# Reshaping an antibody interface, side chain by side chain

We begin with an antibody Fv sitting across a helix and neighbouring loops of its target, the Activator of Hsp90 ATPase homologue 1/2-like C-terminal domain-containing protein from Anaerolineae.

The target: MEKIAVERSIWINASLEQAWGAVTEPEQLNRWYATDYHWDIPRLKTGRNVRFYNKHDDSDAQVARIEVVDPLREFTLRWKPHPQYPVVSLVTSFLLEAESAGTRVTIRESGYEAVADDERQQWLDATGGGYTMSMENLKAHLEEKPLPY

The starting design: VH: DVQLQESGPSLVKPSQTLSLTCSVTGDSRARVFLSWIRKFPGNRLEYMGYVLYEDVAIYNPSLKSRISITRDTSKNQYYLDLNSVTTEDTATYYCANLRRGYWGQGTLVTVSA VL: DIVLTQSPATLSVTPGNSVSLSCRASQSIGRRLHWYQQKSHESPRLLIKFAKVLESGIPSRFSGSGSGTDFTLSINSVETEDFGMYFCQQFTFIFITFGGGTKLEIK

Structure prediction before any mutation:
């Protein structure tokens, strides 16, 4: 079965090093990424776990394993399946590429081939819309502007 | 200050399209996760759908074949169209931002011959 | 398709007494459940988020508990302003559903 993914990208007037920090450091991620959940990345290293947990109750956490740490290029995570959808294991990648005088940041998520056919498109649409908002926030964060979302 | 206001006809005939407008003022983030919810005469609430980003709408699967949620950016308005209505669609219709907790006042729509 | 079942459908109480309202999910939803109050002729008001977290401005006599499939909204010492409808709402994935509601009325 072909892998099914959603991806969004944005050009940012920031260096590769600045963008790398923004997508790998919890203190930065927690300023721009999600409002009700926080990132906990104790060690930025392949094979280590990452937690994405509810600010109001950290027993409500999602866990991912770091699959790739390629500095200034790629940070990739594999999420543990949600109990309600035990066959769905999503993989999220942050991909960085120098472009002109700045950085193109791409967020990609694969694994949607495991979602039921009659729900899959709405899952892809919802995730894609969320990533568009997140990428605009990342740009604002790195360009030191107020977050739009 | 964020305000949401529903408007549209109060009476629609069976088999026609119910069309409602939500006017939004205030913080630009009030437009994200803009949702339509309806309350039936028996006090049951039903989530109809939401707009995530300008052109992305997610619908309740039970309504997917006959619902459309769209917007007009120049007017800060969001539109609900529900096709092929029956008397079972009689309800009070709300627009809301469930993430931030803002609700319009609601508008009663009666579907009757 | 996650179904939320609220019970009882109607609960009669004398002001000053305490009550508990039940919401049960057809599958585990963790703590991704909100509670709303809707008084006559008003829009719904968020009371409790993430099953347990009291929304700002809501009186401390309201509390929430539960996780997984069984959730409870508790009102300690019911006041006359508390009568009306109460709904639970789940938001586990991209789809949202509401429970059928519980009507809290004066005994």
């Amino acid at each position: 079965m072909e892998k099914i993914a959603v991806e969004r990208s944005i050009w940012i007037n920031a260096s590769l090093e600045q963008a790398w920090g923004a997508v790998t450091e919890p203190e930065q991620l927690n300023r721009w990424y999600a409002t009700d959940y926080h990132w906990d990345i104790p060690r930025l290293k392949t094979g280590r776990n990452v937690r994405f947990y509810n600010k109001h109750d950290d027993s409500d956490a999602q866990v991912a394993r770091i699959e790739v740490v390629d500095p200034l290029r790629e940070f990739t995570l594999r999420w543990k399946p949600h109990p309600q959808y035990p066959v769905v294991s999503l993989v999220t990648s942050f991909l960085l590429e120098a472009e002109s005088a700045g950085t193109r940041v791409t967020i990609r998520e694969s694994g949607y081939e495991a979602v039921a056919d009659d729900e899959r498109q709405q899952w892809l649409d919802a995730t894609g819309g969320g990533y568009t908002m997140s990428m605009e926030n990342l740009k604002a964060h790195l360009e030191e502007k107020p977050l739009p979302y | 200050d964020v305000q949401l206001q529903e408007s549209g006809p109060s009476l629609v005939k069976p088999s026609q399209t119910l069309s409602l407008t939500c006017s939004v003022t205030g913080d630009s983030r009030a437009r994200v996760f803009l949702s339509w919810i309806r309350k039936f005469p028996g006090n049951r609430l039903e989530y109809m759908g939401y707009v995530l980003y300008e052109d992305v709408a997610i619908y309740n699967p039970s309504l997917k074949s006959r619902i459309s949620i769209t917007r007009d950016t120049s007017k800060n308005q969001y539109y609900l169209d529900l096709n092929s209505v029956t008397t079972e669609d009689t309800a009070t219709y709300y627009c809301a931002n469930l993430r931030r907790g803002y609700w319009g006042q609601g508008t009663l729509v009666t579907v009757s011959a | 398709d996650i179904v939320l079942t609220q019970s009882p459908a109607t609960l009669s109480v004398t002001p000053g007494n305490s009550v508990s309202l039940s919401c049960r999910a057809s599958q585990s939803i963790g703590r991704r459940l909100h509670w709303y109050q809707q008084k006559s002729h008003e829009s719904p008001r968020l009371l409790i988020k993430f099953a347990k977290v009291l929304e700002s401005g809501i009186p401390s006599r309201f509390s929430g508990s539960g996780s997984g499939t069984d959730f409870t909204l508790s009102i300690n010492s019911v006041e006359t302003e508390d009568f009306g409808m109460y709904f639970c709402q789940q938001f586990t994935f991209i789809f949202i559903t509401f429970g059928g509601g519980t009507k809290l009325e004066i005994k």

Every structure and outcome here comes from computation, with nothing measured at the bench. Numbering is sequential along each chain. Binder residues carry VH or VL, and the rest are the target's.

VH Leu52, VH Ile58 and VL Ile94 gather around Ala126 on the helix, while VH Phe33 and VH Tyr53 meet Met133. Over in the loops, VL Arg31 and VL Arg32 form salt bridges with Asp57 and Asp60.

## Threonine in place of VH Ile58, leucine in place of VL Phe50

It seems from the prediction that this variant binds far less strongly than the start, our running best. The isoleucine lies against Gln122, Asp125 and Ala126, the phenylalanine against Asp36, Asn54 and His56. Both replacements offer less surface, but no reliable pose emerges to explain the loss.

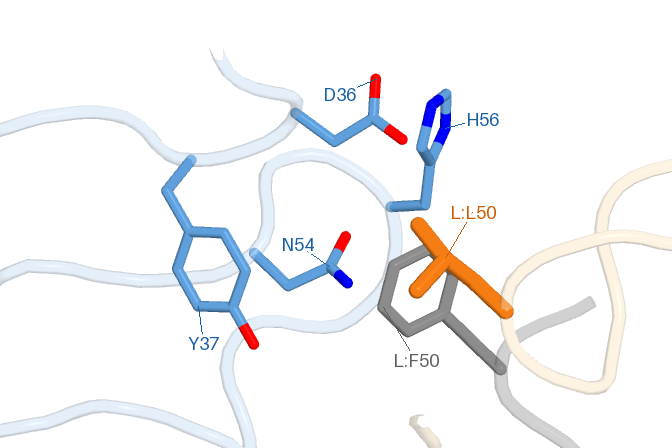
Leucine (orange) in place of VL Phe50 (gray), with target Asp36, Asn54 and His56 (blue). Dashes in these pictures mark polar contacts in a single prediction; a bond that most other predictions lack is treated as absent in the text.

## Proline in place of VH Tyr53

This change increases the binder's predicted affinity, and we carry it forward. Tyrosine touches Thr132, Met133 and Tyr149, while proline keeps only Met133. Contacts don't explain the gain, but proline may hold the loop in a favorable shape.

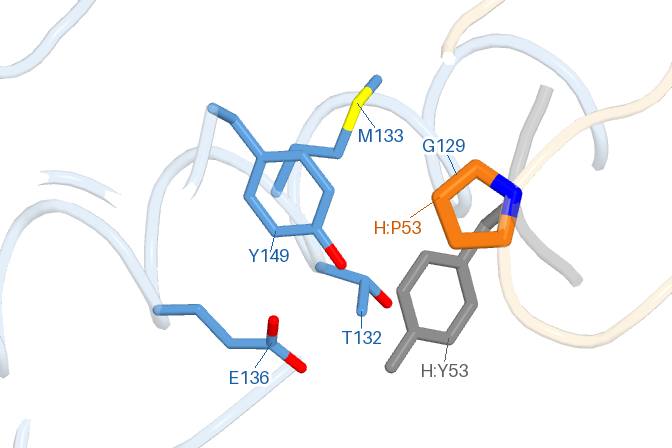
Proline in place of VH Tyr53, near Thr132, Met133 and Tyr149.

## Serine in place of VL Ile94

Serine leaves the modelled hold looser than the running best's. Isoleucine nestles against Gln122, Trp123 and Ala126, whereas serine merely grazes Tyr85, and the VH Tyr59 backbone loses its hydrogen bond to Gln122. This spot probably needs nonpolar bulk.

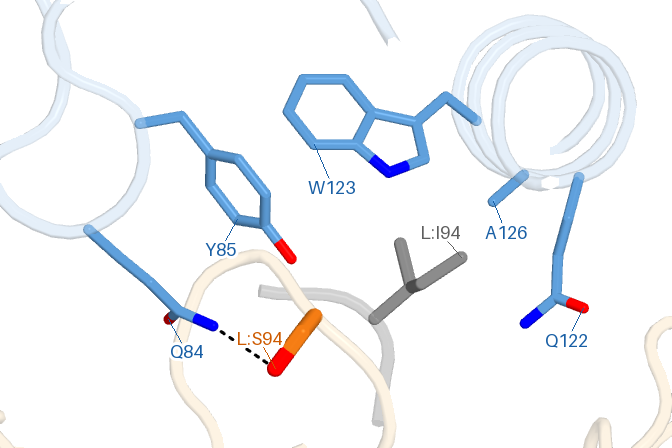
Serine in place of VL Ile94, near Tyr85, Gln122 and Trp123.

## Lysine in place of VL Arg32

The lysine variant is predicted to bind about as strongly as the running best, so arginine stays. Both form a salt bridge with Asp60, suggesting that either positive side chain will do.

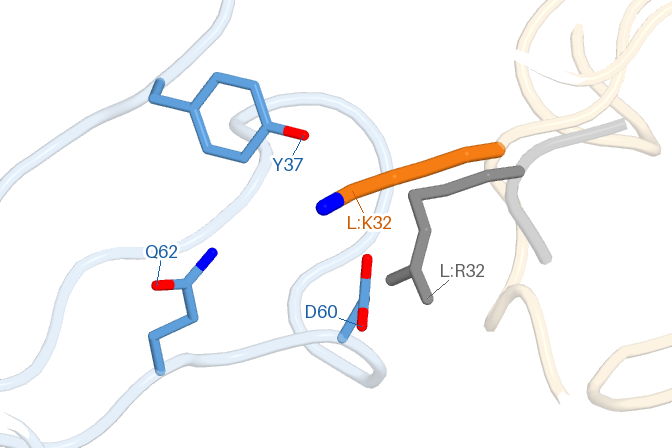
Lysine in place of VL Arg32, near Asp60.

## Isoleucine in place of VH Val32, tyrosine in place of VH Pro53

Together these changes decrease the computed affinity. Isoleucine keeps valine's contacts with Met133 and Tyr149, and tyrosine regains Thr132 and Tyr149. Given the earlier trial of proline alone, its removal is the likely cost.

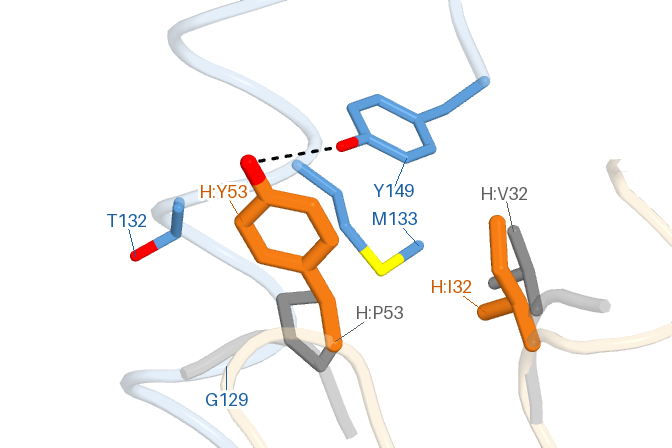
Tyrosine in place of VH Pro53 and isoleucine in place of VH Val32, near Met133 and Tyr149.

## Leucine in place of VH Pro53, isoleucine in place of VL Phe93

This pair leaves the predicted hold far looser. Leucine adds Tyr149 to proline's Met133 contact, while isoleucine keeps the ring's Trp123 contact but loses His82. Next door, VL Ile94 slips off Ala126. Either change could be responsible.

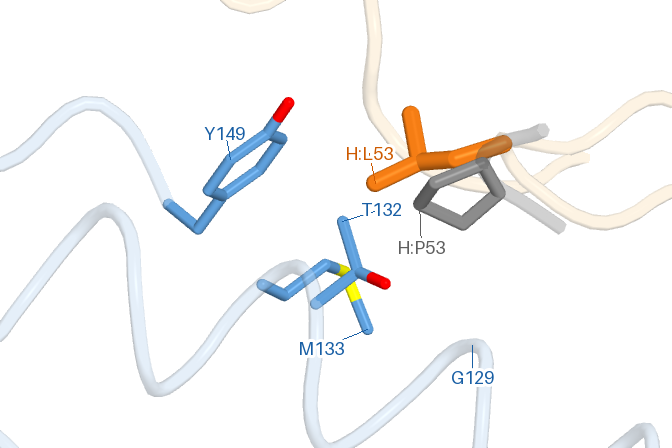
Leucine in place of VH Pro53, near Met133 and Tyr149.

## Isoleucine in place of VH Phe33, serine in place of VL Thr92

As modelled, this variant seems to bind more strongly than the running best, and both changes go forward. Isoleucine takes over the nonpolar contact with Met133. Where threonine only brushes Gln84, serine hydrogen-bonds to it and makes a backbone hydrogen bond with His82. VH Arg31 also gains a salt bridge to Glu136, and we can't divide the credit.

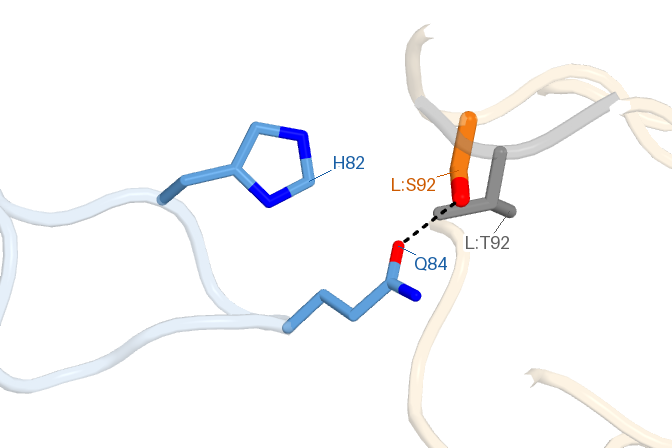
Serine in place of VL Thr92, near His82 and Gln84.

## Isoleucine in place of VL Phe93, tyrosine in place of VL Ile94

These changes lower the expected affinity. The new isoleucine loses phenylalanine's contact with Trp123. Tyrosine keeps Trp123 but gives up Gln122 and Ala126, perhaps because its ring fits poorly against the helix.

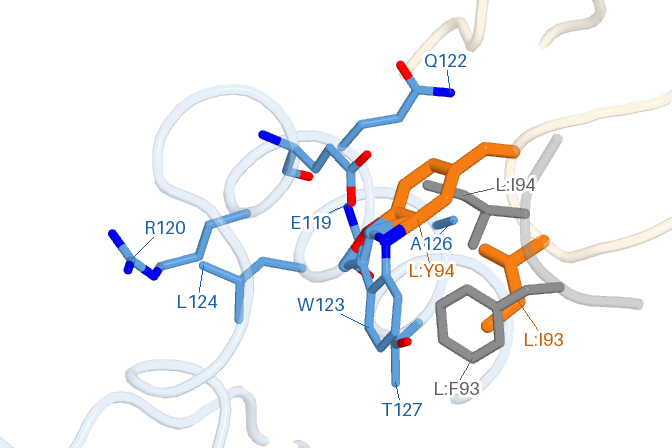
Tyrosine in place of VL Ile94 and isoleucine in place of VL Phe93, near Gln122, Trp123 and Ala126.

## Tyrosine in place of VL Val53, serine in place of VL Ile94

The pair leaves the computed hold far looser. Valine rests on His56 and isoleucine on the helix, but the variant can't be placed with confidence, so its contacts are unknown. Serine has already hurt alone, and tyrosine's share is uncertain.

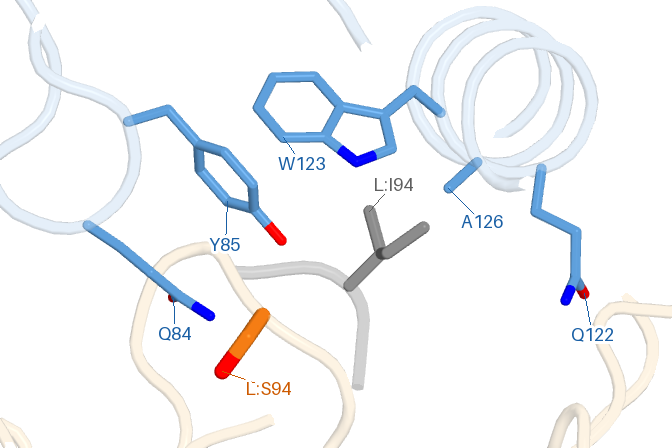
Serine in place of VL Ile94, laid onto the earlier design's pose, near Gln122, Trp123 and Ala126.

## Isoleucine in place of VH Leu52, serine in place of VH Ile58

This variant is predicted to bind far less strongly than the running best. The new isoleucine keeps Gly129 but loses Ala126. Serine lets go of Gln122, Asp125 and Ala126, and the VH Tyr59 hydrogen bond disappears. Uncovering this stretch of helix is a plausible cause.

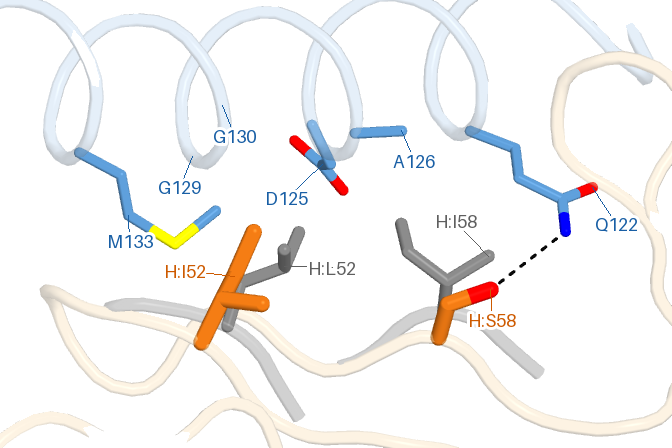
Isoleucine in place of VH Leu52 and serine in place of VH Ile58, near Gln122, Ala126 and Gly129.

## Threonine in place of VL Ile94

This change decreases the modelled affinity. Threonine keeps Trp123 and makes a backbone hydrogen bond to Gln122, but loses Ala126, and the VH Tyr59 bond goes again. It branches like isoleucine, yet is apparently too small or too polar.

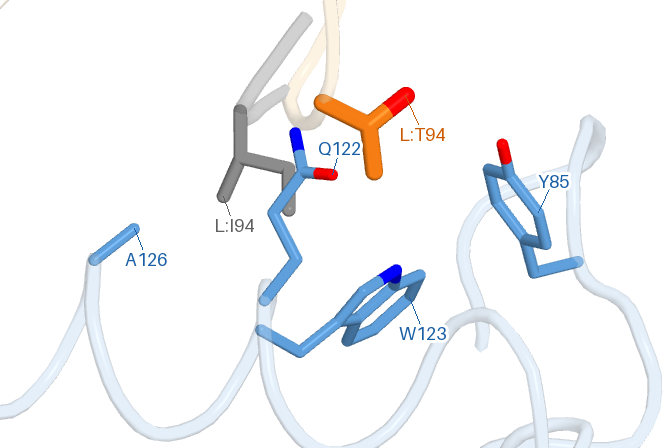
Threonine in place of VL Ile94, near Gln122, Trp123 and Ala126.

## Phenylalanine in place of VH Leu52, threonine in place of VH Val56

These changes leave the predicted hold tighter, and we keep both. Phenylalanine covers Ala126 and Gly129, as leucine does, and also reaches Met133. Threonine retains valine's contact with Asp125. A flat ring may suit the surface that glycine leaves open, though neither change is tested alone.

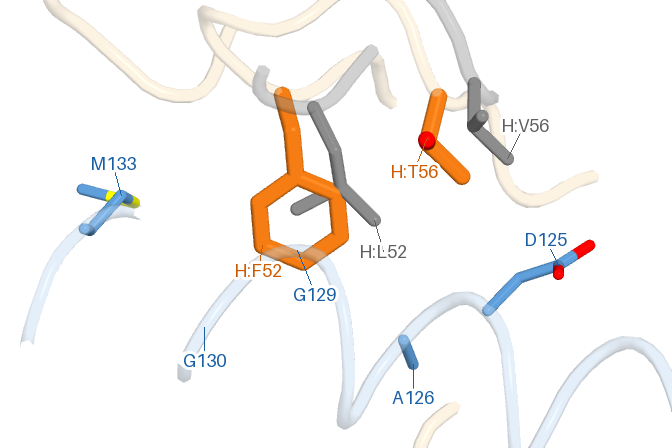
Phenylalanine in place of VH Leu52 and threonine in place of VH Val56, near Asp125, Gly129 and Met133.

## Lysine in place of VH Arg99 and of VL Val53

In the prediction, this variant seems to bind about as strongly as the running best, which stands. The VH lysine trades a glancing touch on Met133 for a hydrogen bond to Thr35, while the VL lysine nearly leaves His56. The effects may cancel, or both may be small.

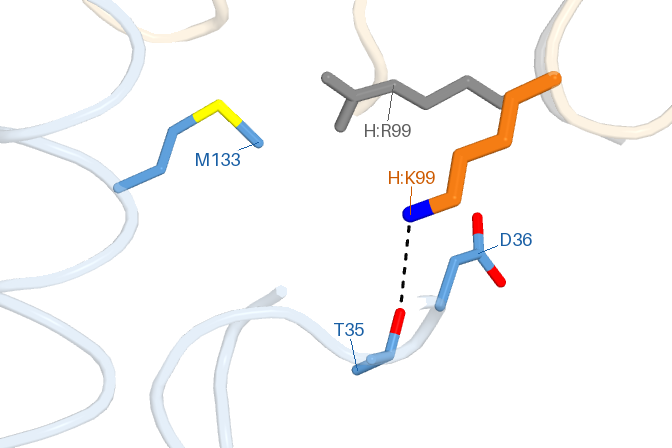
Lysine in place of VH Arg99, near Thr35 and Met133.

## Isoleucine in place of VH Pro53

This change sharply decreases the computed affinity. Proline now touches Met133 and Tyr149, and isoleucine adds Gly129 and Thr132, although VL Phe50 loses Asp36. Again, broader contact here fails to help, which suggests that proline's compact shape or backbone restraint matters more.

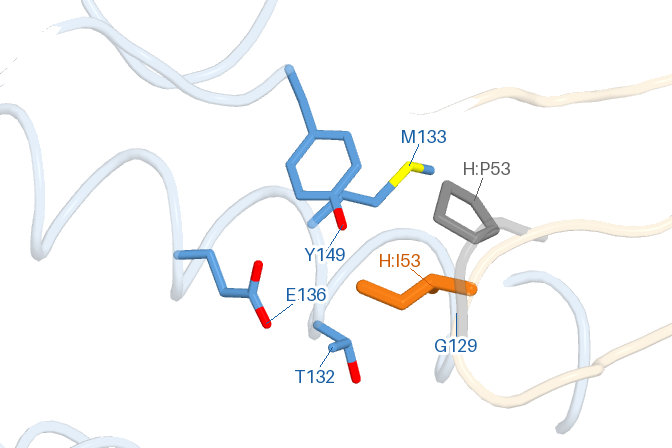
Isoleucine in place of VH Pro53, near Gly129, Thr132 and Met133.

## Tyrosine in place of VH Ile33, asparagine in place of VL Val53

This pair leaves the expected hold looser. Tyrosine still meets Met133 and asparagine still meets His56, so the contacts offer no clear reason. Added polarity may be unwelcome at either site.

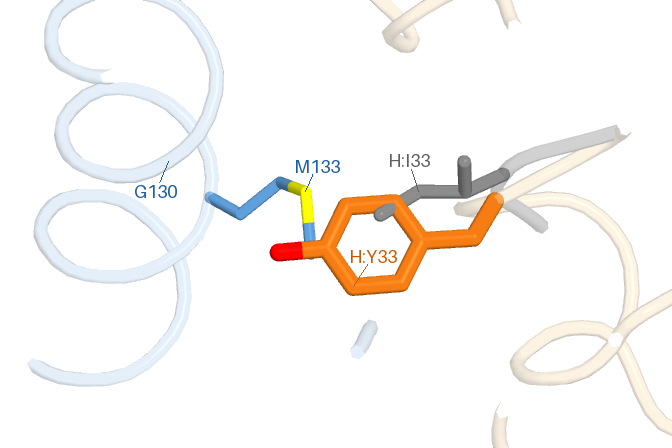
Tyrosine in place of VH Ile33, near Gly130 and Met133.

## Methionine in place of VH Arg31, histidine in place of VL Arg31

This variant is predicted to bind about as strongly as the running best, and neither change stays. Where arginine skims Pro148 and Tyr149, methionine makes a backbone hydrogen bond to the first and leans on the second. Histidine swaps the Asp57 salt bridge for a hydrogen bond and loses Ser59, so that bridge may be replaceable.

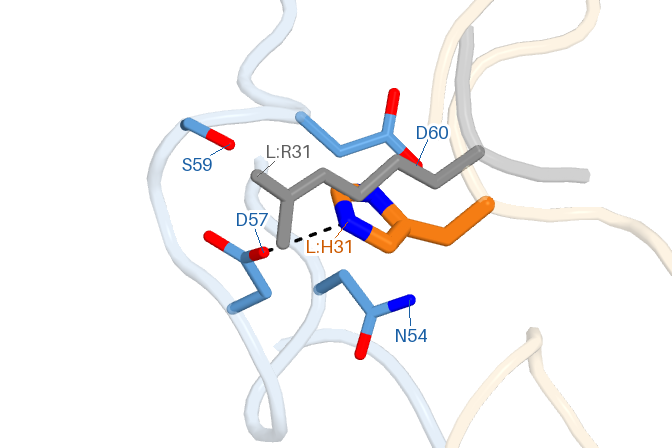
Histidine in place of VL Arg31, near Asp57, Ser59 and Asp60.

## What this target wants

The overall best design: VH: DVQLQESGPSLVKPSQTLSLTCSVTGDSRARVILSWIRKFPGNRLEYMGYVFPEDTAIYNPSLKSRISITRDTSKNQYYLDLNSVTTEDTATYYCANLRRGYWGQGTLVTVSA VL: DIVLTQSPATLSVTPGNSVSLSCRASQSIGRRLHWYQQKSHESPRLLIKFAKVLESGIPSRFSGSGSGTDFTLSINSVETEDFGMYFCQQFSFIFITFGGGTKLEIK

It carries VH Ile33, VH Phe52, VH Pro53, VH Thr56 and VL Ser92. Its interface is modelled with confidence, and it is predicted to bind far better than the start.

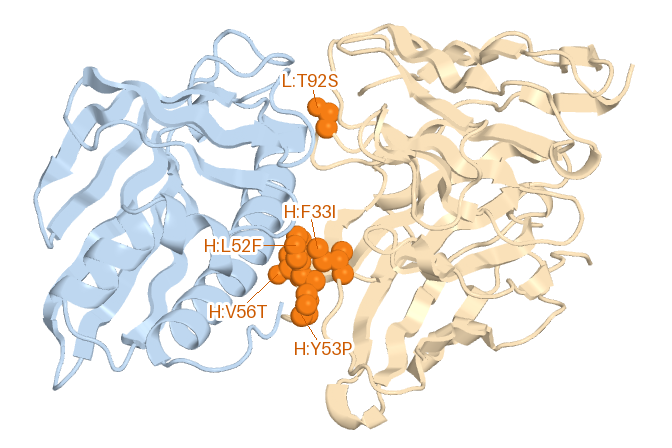
The final complex, with the target pale blue, the binder pale orange and the changed side chains as orange spheres.

The predictions favor nonpolar cover along the helix from Gln122 to Met133. The clearest preferences, each tested alone, are proline at VH 53 and isoleucine at VL 94. Paired trials support keeping VH Ile58 and VL Phe93, combining VH Ile33 with VL Ser92, and combining VH Phe52 with VH Thr56. At the target's loops, either arginine or lysine at VL 32 serves Asp60, and VL Phe50 is probably worth keeping.

They argue against serine or threonine at VL 94, probably at VH 58 too, and against larger side chains at VH 53, even when those touch more of the target.